# Designing a minibinder against a DUF3575 domain-containing protein

The target is a DUF3575 domain-containing protein.

Target sequence: MKRATYLLSILGVLLFIGNTAKAQAPEYRPNYQFAAGLKFGGYENGVSAKYFMDEKTSLEAIAGLRSPHGLVITGLYELNVKAFNVEGFRFYYGFGAHLGAVGAGYYKRFNGDDQLYTGNKILLGADGVIGLEYVIPNSPIAVSLDLNPRLELATGPFFDIAPGLGVKYCFK

Starting binder: QEKIIEILFMIMMAKYILEIYEFMYDFIKNDEDDEELSEEDKEMLDFLEEKIEEEKKYIEELKAQL

Co-folded model of the target and the binder:
Amino acid sequence: MKRATYLLSILGVLLFIGNTAKAQAPEYRPNYQFAAGLKFGGYENGVSAKYFMDEKTSLEAIAGLRSPHGLVITGLYELNVKAFNVEGFRFYYGFGAHLGAVGAGYYKRFNGDDQLYTGNKILLGADGVIGLEYVIPNSPIAVSLDLNPRLELATGPFFDIAPGLGVKYCFK
Amino acid sequence: QEKIIEILFMIMMAKYILEIYEFMYDFIKNDEDDEELSEEDKEMLDFLEEKIEEEKKYIEELKAQL
Repeated sequence: MKRATYLLSILGVLLFIGNTAKAQAPEYRPNYQFAAGLKFGGYENGVSAKYFMDEKTSLEAIAGLRSPHGLVITGLYELNVKAFNVEGFRFYYGFGAHLGAVGAGYYKRFNGDDQLYTGNKILLGADGVIGLEYVIPNSPIAVSLDLNPRLELATGPFFDIAPGLGVKYCFK
Repeated sequence: QEKIIEILFMIMMAKYILEIYEFMYDFIKNDEDDEELSEEDKEMLDFLEEKIEEEKKYIEELKAQL
């Protein structure tokens, strides 16, 4: 059984987030290239990182623990636009995918009865995102609020949607 | 002080990372199939044990800076 292969992919994302979050001077960075921090979602809580490939395009990775016994990694390709003509304020929207591992239990759904898994399962599906991000003036901190619609494919198909709140430290 | 807030933020991130490593360890170790662990599984468990101890040490180092 090759379950370690799935977890190697998750581990790679986690190590990337942890290693790149180190040791920069705290300054106001409204046009940051890299940010990492905490992500609190409707169903998943954990860490995240966001990296701008250019001025408008970013990649976001989220590693979240899902109650009662789950871990979900989400990768998002995002387009960012200035919001309200305010420096450091962005709308973002995009799409991506998620990969997760869950143990037995009842898992919350957006609309409908809880999803029962009777044993260990691998989650795989497609994601969208729409949100707002604000880099707080005179600080290296960005906050965000988003919605993450999601299709579960491997254990589904079914649709879910969750809100998310992010707090990230901005680098470079 | 601003440094204290930054250290507390780093501690929160490290605690989530630790919980994620611990989840991965338990998920592999307590495989529902109750079958023998593969060599790849054993290597991953050894790696995770190391990362768990490293993260615990890092959290204590951060706490010492408060």

Every structure and binding outcome described here is computed rather than measured.

## The face of helix 1 and the loop beyond it

With E6F+I17V+I20T+D33R in place, the binder is predicted to bind far worse than the start, our first working design. Binder I17 originally touches target L14 and V47, while I20 sits among target L14, A63, L65 and L71. Shrinking both may leave this greasy surface poorly filled, but the mutant cannot be placed reliably, so its contacts are unknown.

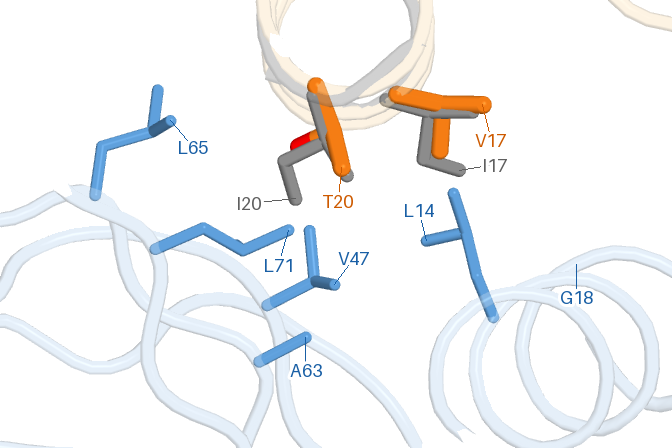
I20T and I17V on the earlier pose, with old side chains gray, new ones orange, and target residues, including L14, V47 and L65, blue. The close-ups each come from a single predicted structure, whose polar contacts are dashed; the description keeps to bonds found in a majority of the models.

The E6S+M13Q+Y16L+E32D mutant falls far short of the working design in predicted binding. Binder M13 normally lies against target A36, G37 and L38, and Y16 spans target L38, F40, N45, G46 and L65. No dependable pose emerges, though adding a polar amide and removing a broad ring are plausible causes.

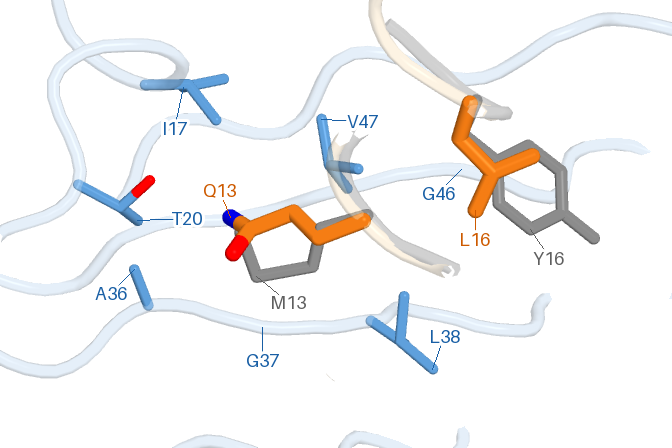
M13Q and Y16L near target A36, G37, L38 and V47.

The expected effect of F9L+Y16D+D31W+M44I is to reduce binding. The binder shifts, and its short, charged D16 reaches only target G46. Binder L9 meets target L38 and Y169, I44 has no steady partner, and W31 trades a salt bridge with target R3 for contacts with N120 and I122. Any of these could contribute.

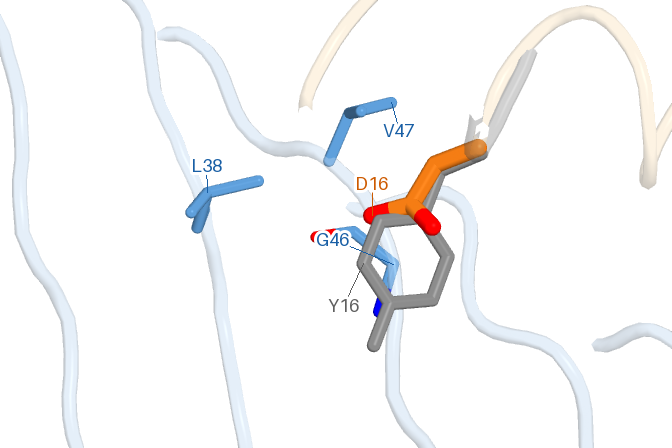
Y16D near target L38, G46 and V47, with the old binder laid onto the new pose.

M12A+Y16I+Y21I+D31H looks like a long step backward in the predictions. The swaps shorten binder M12, which touches target L38, remove the rings of Y16 and Y21, and take away the charge facing target R3. Without a trustworthy pose, we cannot say which contacts survive.

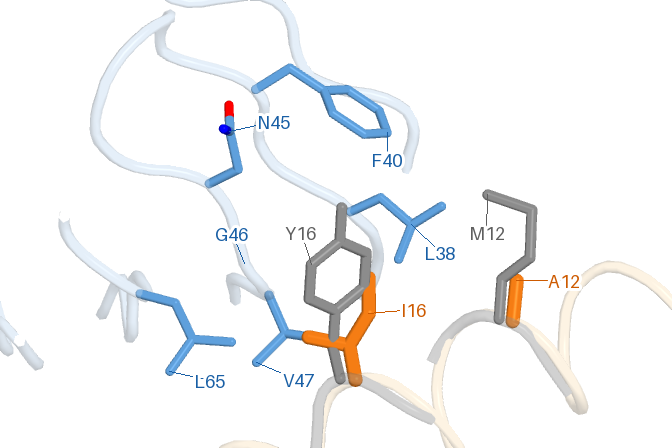
Y16I and M12A beside target L38, F40, N45 and L65.

With I20M alone, predicted binding stays about the same. The flexible methionine keeps isoleucine's partners and also reaches target G46 and G64. Touching more of the target brings no clear benefit here, and the working design keeps I20.

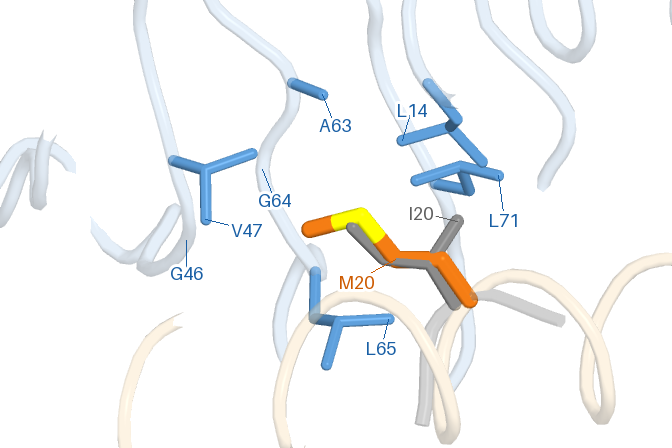
I20M among target L14, G46, A63, G64, L65 and L71.

F27V+D33S underperforms the working design in modelled binding. Binder F27 rests against target A101 and N120, whereas valine finds no lasting contact, and the pose shifts. Binder position 33 has no steady partner either way, so losing the ring is the likelier cause.

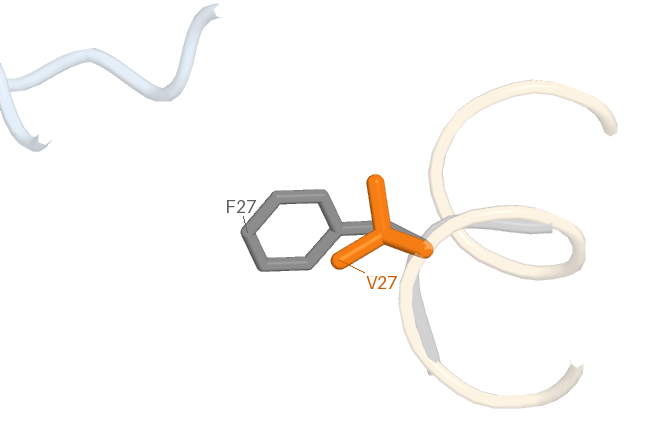
F27V, with the old binder laid onto the new pose and no target residue near enough to draw.

## Where the two helices meet the target

E6Y does essentially nothing to predicted binding. The binder's glutamate touches target Y169, and tyrosine extends that contact to P26 and F171. A ring suits such neighbours chemically, but the contacts do not explain why nothing is gained. The swap is set aside.

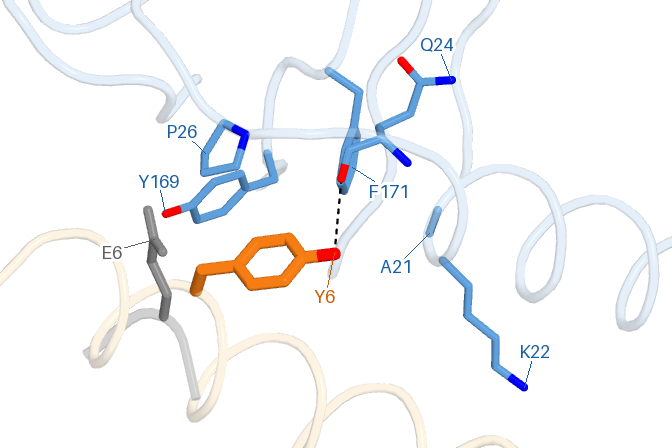
E6Y beside target P26, Y169 and F171.

M12E+M44F looks like an improvement in computed binding, and both swaps enter the working design. Binder position 12 still touches target L38. On helix 2, F44 keeps methionine's contacts with target L8 and L11 and adds L7. A larger hydrophobic face may cover these leucines better, although neither swap is tested alone.

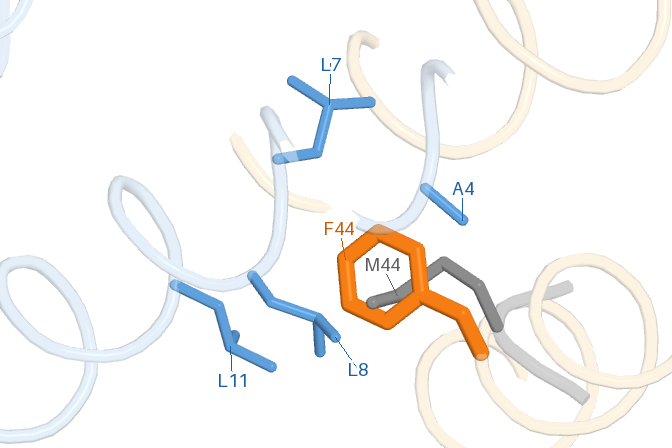
M44F against target A4, L7, L8 and L11.

With F9I+F23H+D31H+F47I in place, the binder is expected to bind far worse. In the working design, F9 meets the target around L38 and V167, F23 meets H69, G70, L71 and A101, and F47 covers L11 and L15. The mutant has no reliable pose. Smaller or more polar side chains may weaken these patches, and the acid that pairs with target R3 is gone too.

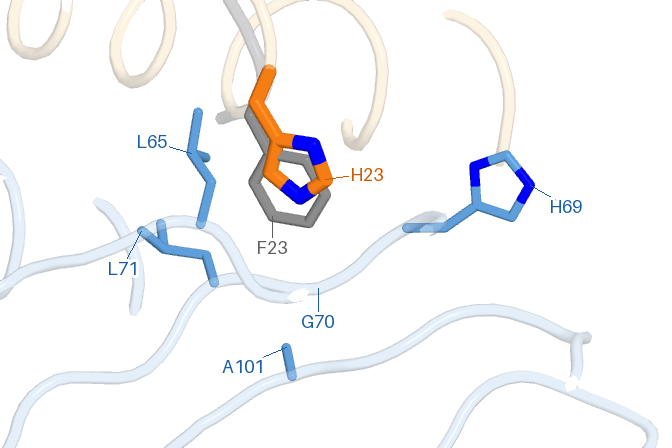
F23H near target H69, G70, L71 and A101.

I17F trails the working design in predicted binding. Here the binder's isoleucine touches only target V47, while phenylalanine also reaches target L14, I17 and G18. However, binder E12 loses target L38 and binder I20 loses A63, suggesting that the ring disturbs nearby packing in this setting.

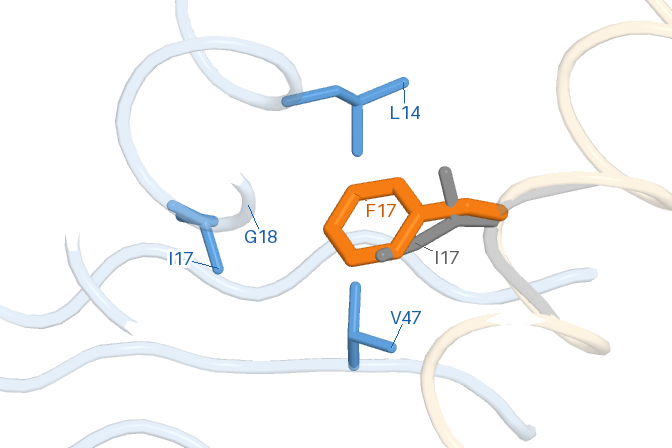
Binder I17F beside target L14, I17, G18 and V47.

The predicted effect of E6Y+I17F+M24L+E32D is to improve binding, and all four swaps are carried forward. Binder Y6 and F17 make the same contacts as in their single mutants. L24 keeps target L71 but gives up L7, and D32 hydrogen-bonds to the backbone of target N120. Binder E2 also gains target P140, and I5 gains I141 and Y169. A neutral swap and an unfavorable one can thus belong to a favorable set, perhaps because the helix settles differently.

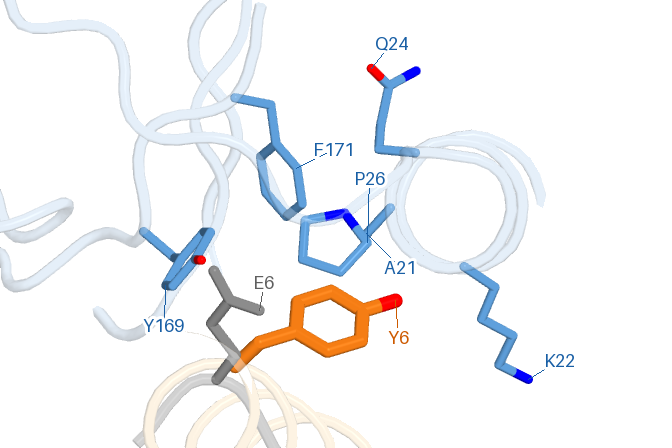
E6Y near target P26, Y169 and F171, with the old binder laid onto the new pose.

The partial reversal Y6E+L24M looks like a step backward in modelled binding. Binder E6 hydrogen-bonds to target Y169 but loses F171, and binder I5 loses target I141 and Y169. M24 adds target L7 and L11, apparently without compensating. This suggests that Y6, L24 or both help when F17 and D32 are present.

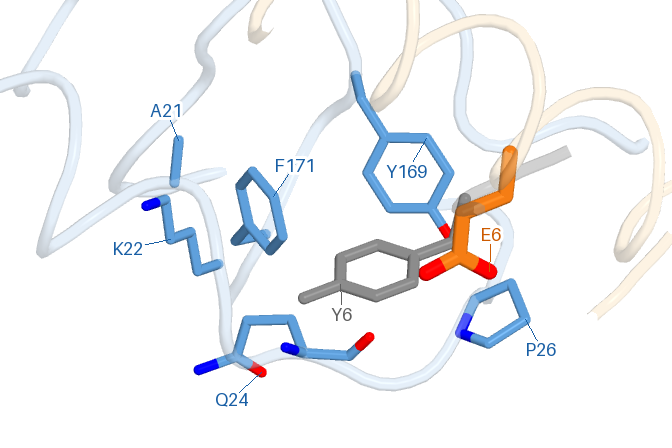
Y6E beside target P26, Y169 and F171.

## Helix 2 and the middle of the interface

With E55Q in place, the binder is predicted to bind about as well as before. The neutral amide on helix 2 gives up a salt bridge with target K22. Exposed ion pairs often contribute little because water competes for both charges, which may apply here. E55 stays.

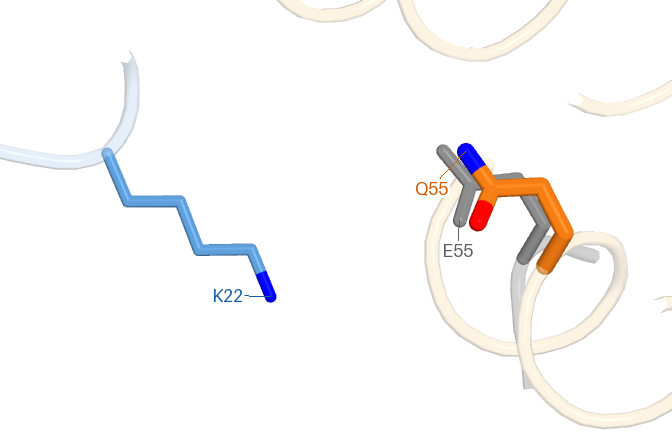
E55Q beside target K22.

L48K greatly underperforms the working design in computed binding. Neither side chain at this helix 2 position steadily touches the target, so the contacts offer no explanation. One possibility is that lysine's charge disrupts the binder's own hydrophobic packing.

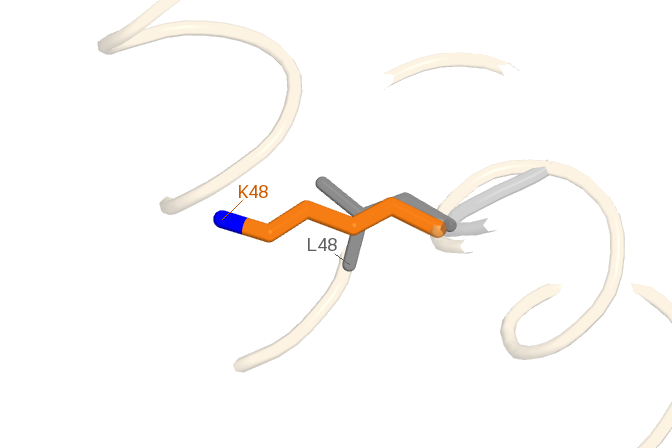
L48K, with the old binder laid onto the new pose and no target residue within drawing range.

What I20M now does to predicted binding is improve it, and it joins the working design. Methionine keeps target L14, L65 and L71 and adds A63 and G64. Binder Y21, L24 and K51 also gain target L14, I10 and L15, respectively. In the starting design, where this swap is neutral, isoleucine already reaches A63. Here it does not, so methionine may be filling a gap opened by the intervening swaps.

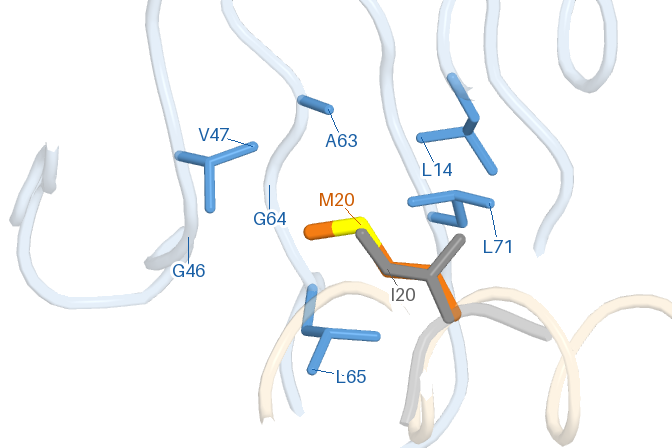
I20M among target L14, A63, G64, L65 and L71.

K51L+K57A looks like a wash in the predictions and is not kept. Binder L51 still touches target L15 and removes a positive charge near target K22, while position 57 has no steady partner. Any benefit may be offset elsewhere: binder L48 gains target L11, but F27 loses I122.

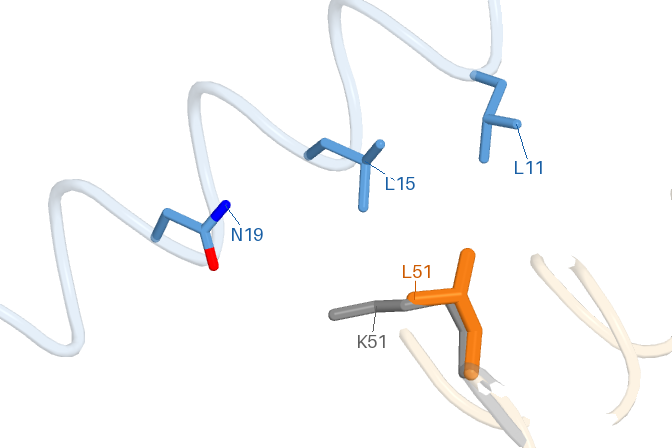
K51L near target L11, L15 and N19.

## Along the length of helix 1

With M13R+F17Y in place, expected binding is far weaker. Binder R13 leaves methionine's site at target A36, G37 and V47 and hydrogen-bonds to the backbone of G18. Binder Y17 bonds to the backbone of target G18 and N19. The pose shifts, and binder E2, I5 and Y6 lose contacts. The new hydrogen bonds seem a poor exchange for the original nonpolar fit.

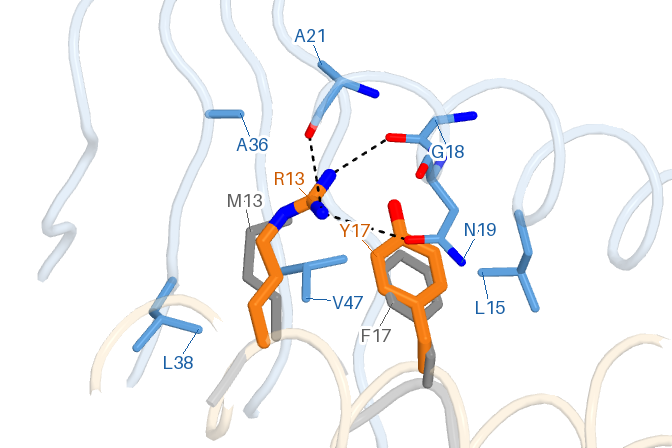
M13R and F17Y near target G18, N19, A36 and V47.

I5V performs like the working design in predicted binding. Valine still touches target Y169, so the smaller branched side chain appears sufficient at this end of the helix. Binder D31 also gains a hydrogen bond to target N120. The working design keeps I5.

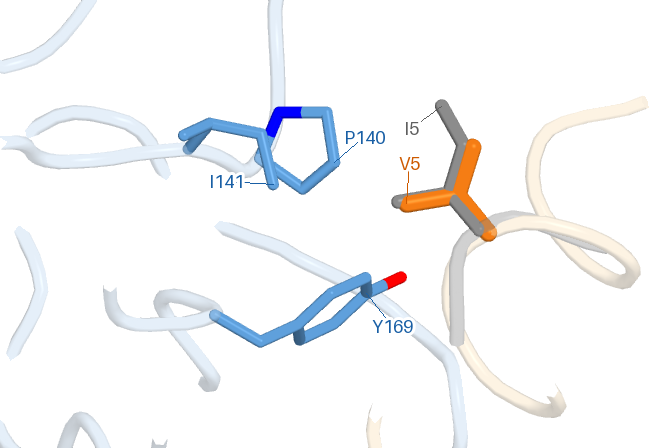
I5V beside target P140, I141 and Y169.

The computed effect of Y6E+M20I+L24M+F47L is to reduce binding sharply. Binder position 6 loses target P26 and F171, position 20 loses A63 and G64, position 24 loses I10, and position 47 loses L15. Packing thins in several places at once, and no single swap can be assigned the whole loss.

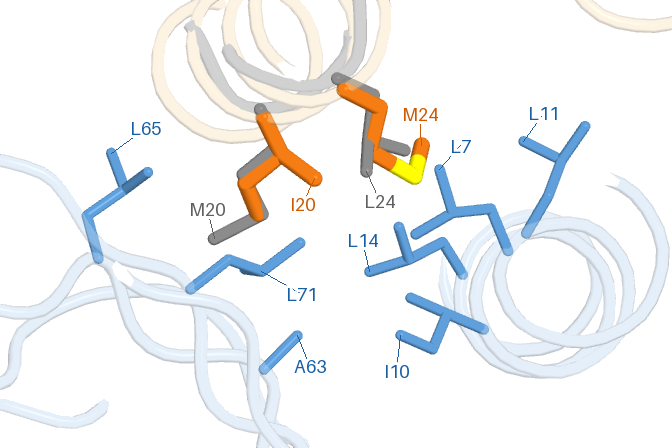
M20I and L24M near target I10, L11, L14, A63 and L71.

## The whole interface

The best design carries E6Y+M12E+I17F+I20M+M24L+E32D+M44F and is predicted to bind far better than the start, with a confidently modelled interface.

Final binder: QEKIIYILFMIEMAKYFLEMYEFLYDFIKNDDDDEELSEEDKEFLDFLEEKIEEEKKYIEELKAQL

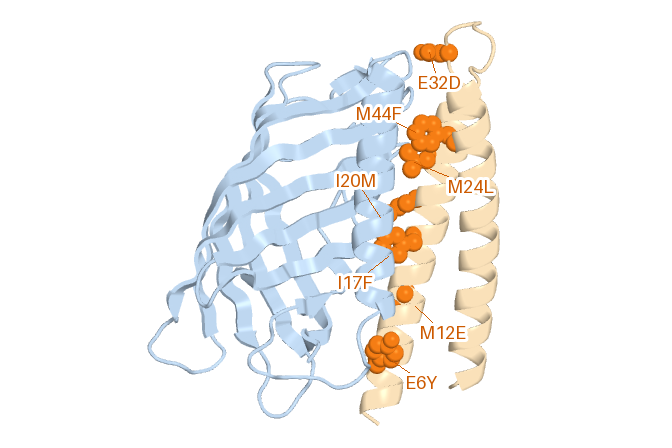
The final complex, with the target pale blue, the binder pale orange and the changed side chains as orange spheres.

The predictions favor a long hydrophobic face on binder helix 1, rich in aromatic rings: Y6 at target P26, Y169 and F171, F9 near V167, Y16 across L38 to L65, F17 between L14 and V47, and F23 and F27 around A101. Between the rings, they favor flexible nonpolar M13 and M20, which reach the target's alanines and glycines, with L24 against target L71. On helix 2, F44 and F47 cover leucines of the target's helix. Several of these preferences rest on grouped swaps, and the gains involving Y6, F17 and M20 appear only in combination with other changes.

The predictions disfavor designs that remove the rings at binder positions 16 or 27, put polar side chains at 13, 20 or 23, or place lysine at 48. They tolerate valine at position 5 and the loss of the E55 salt bridge. Overall, they favor continuous nonpolar packing over extra hydrogen bonds gained at its expense.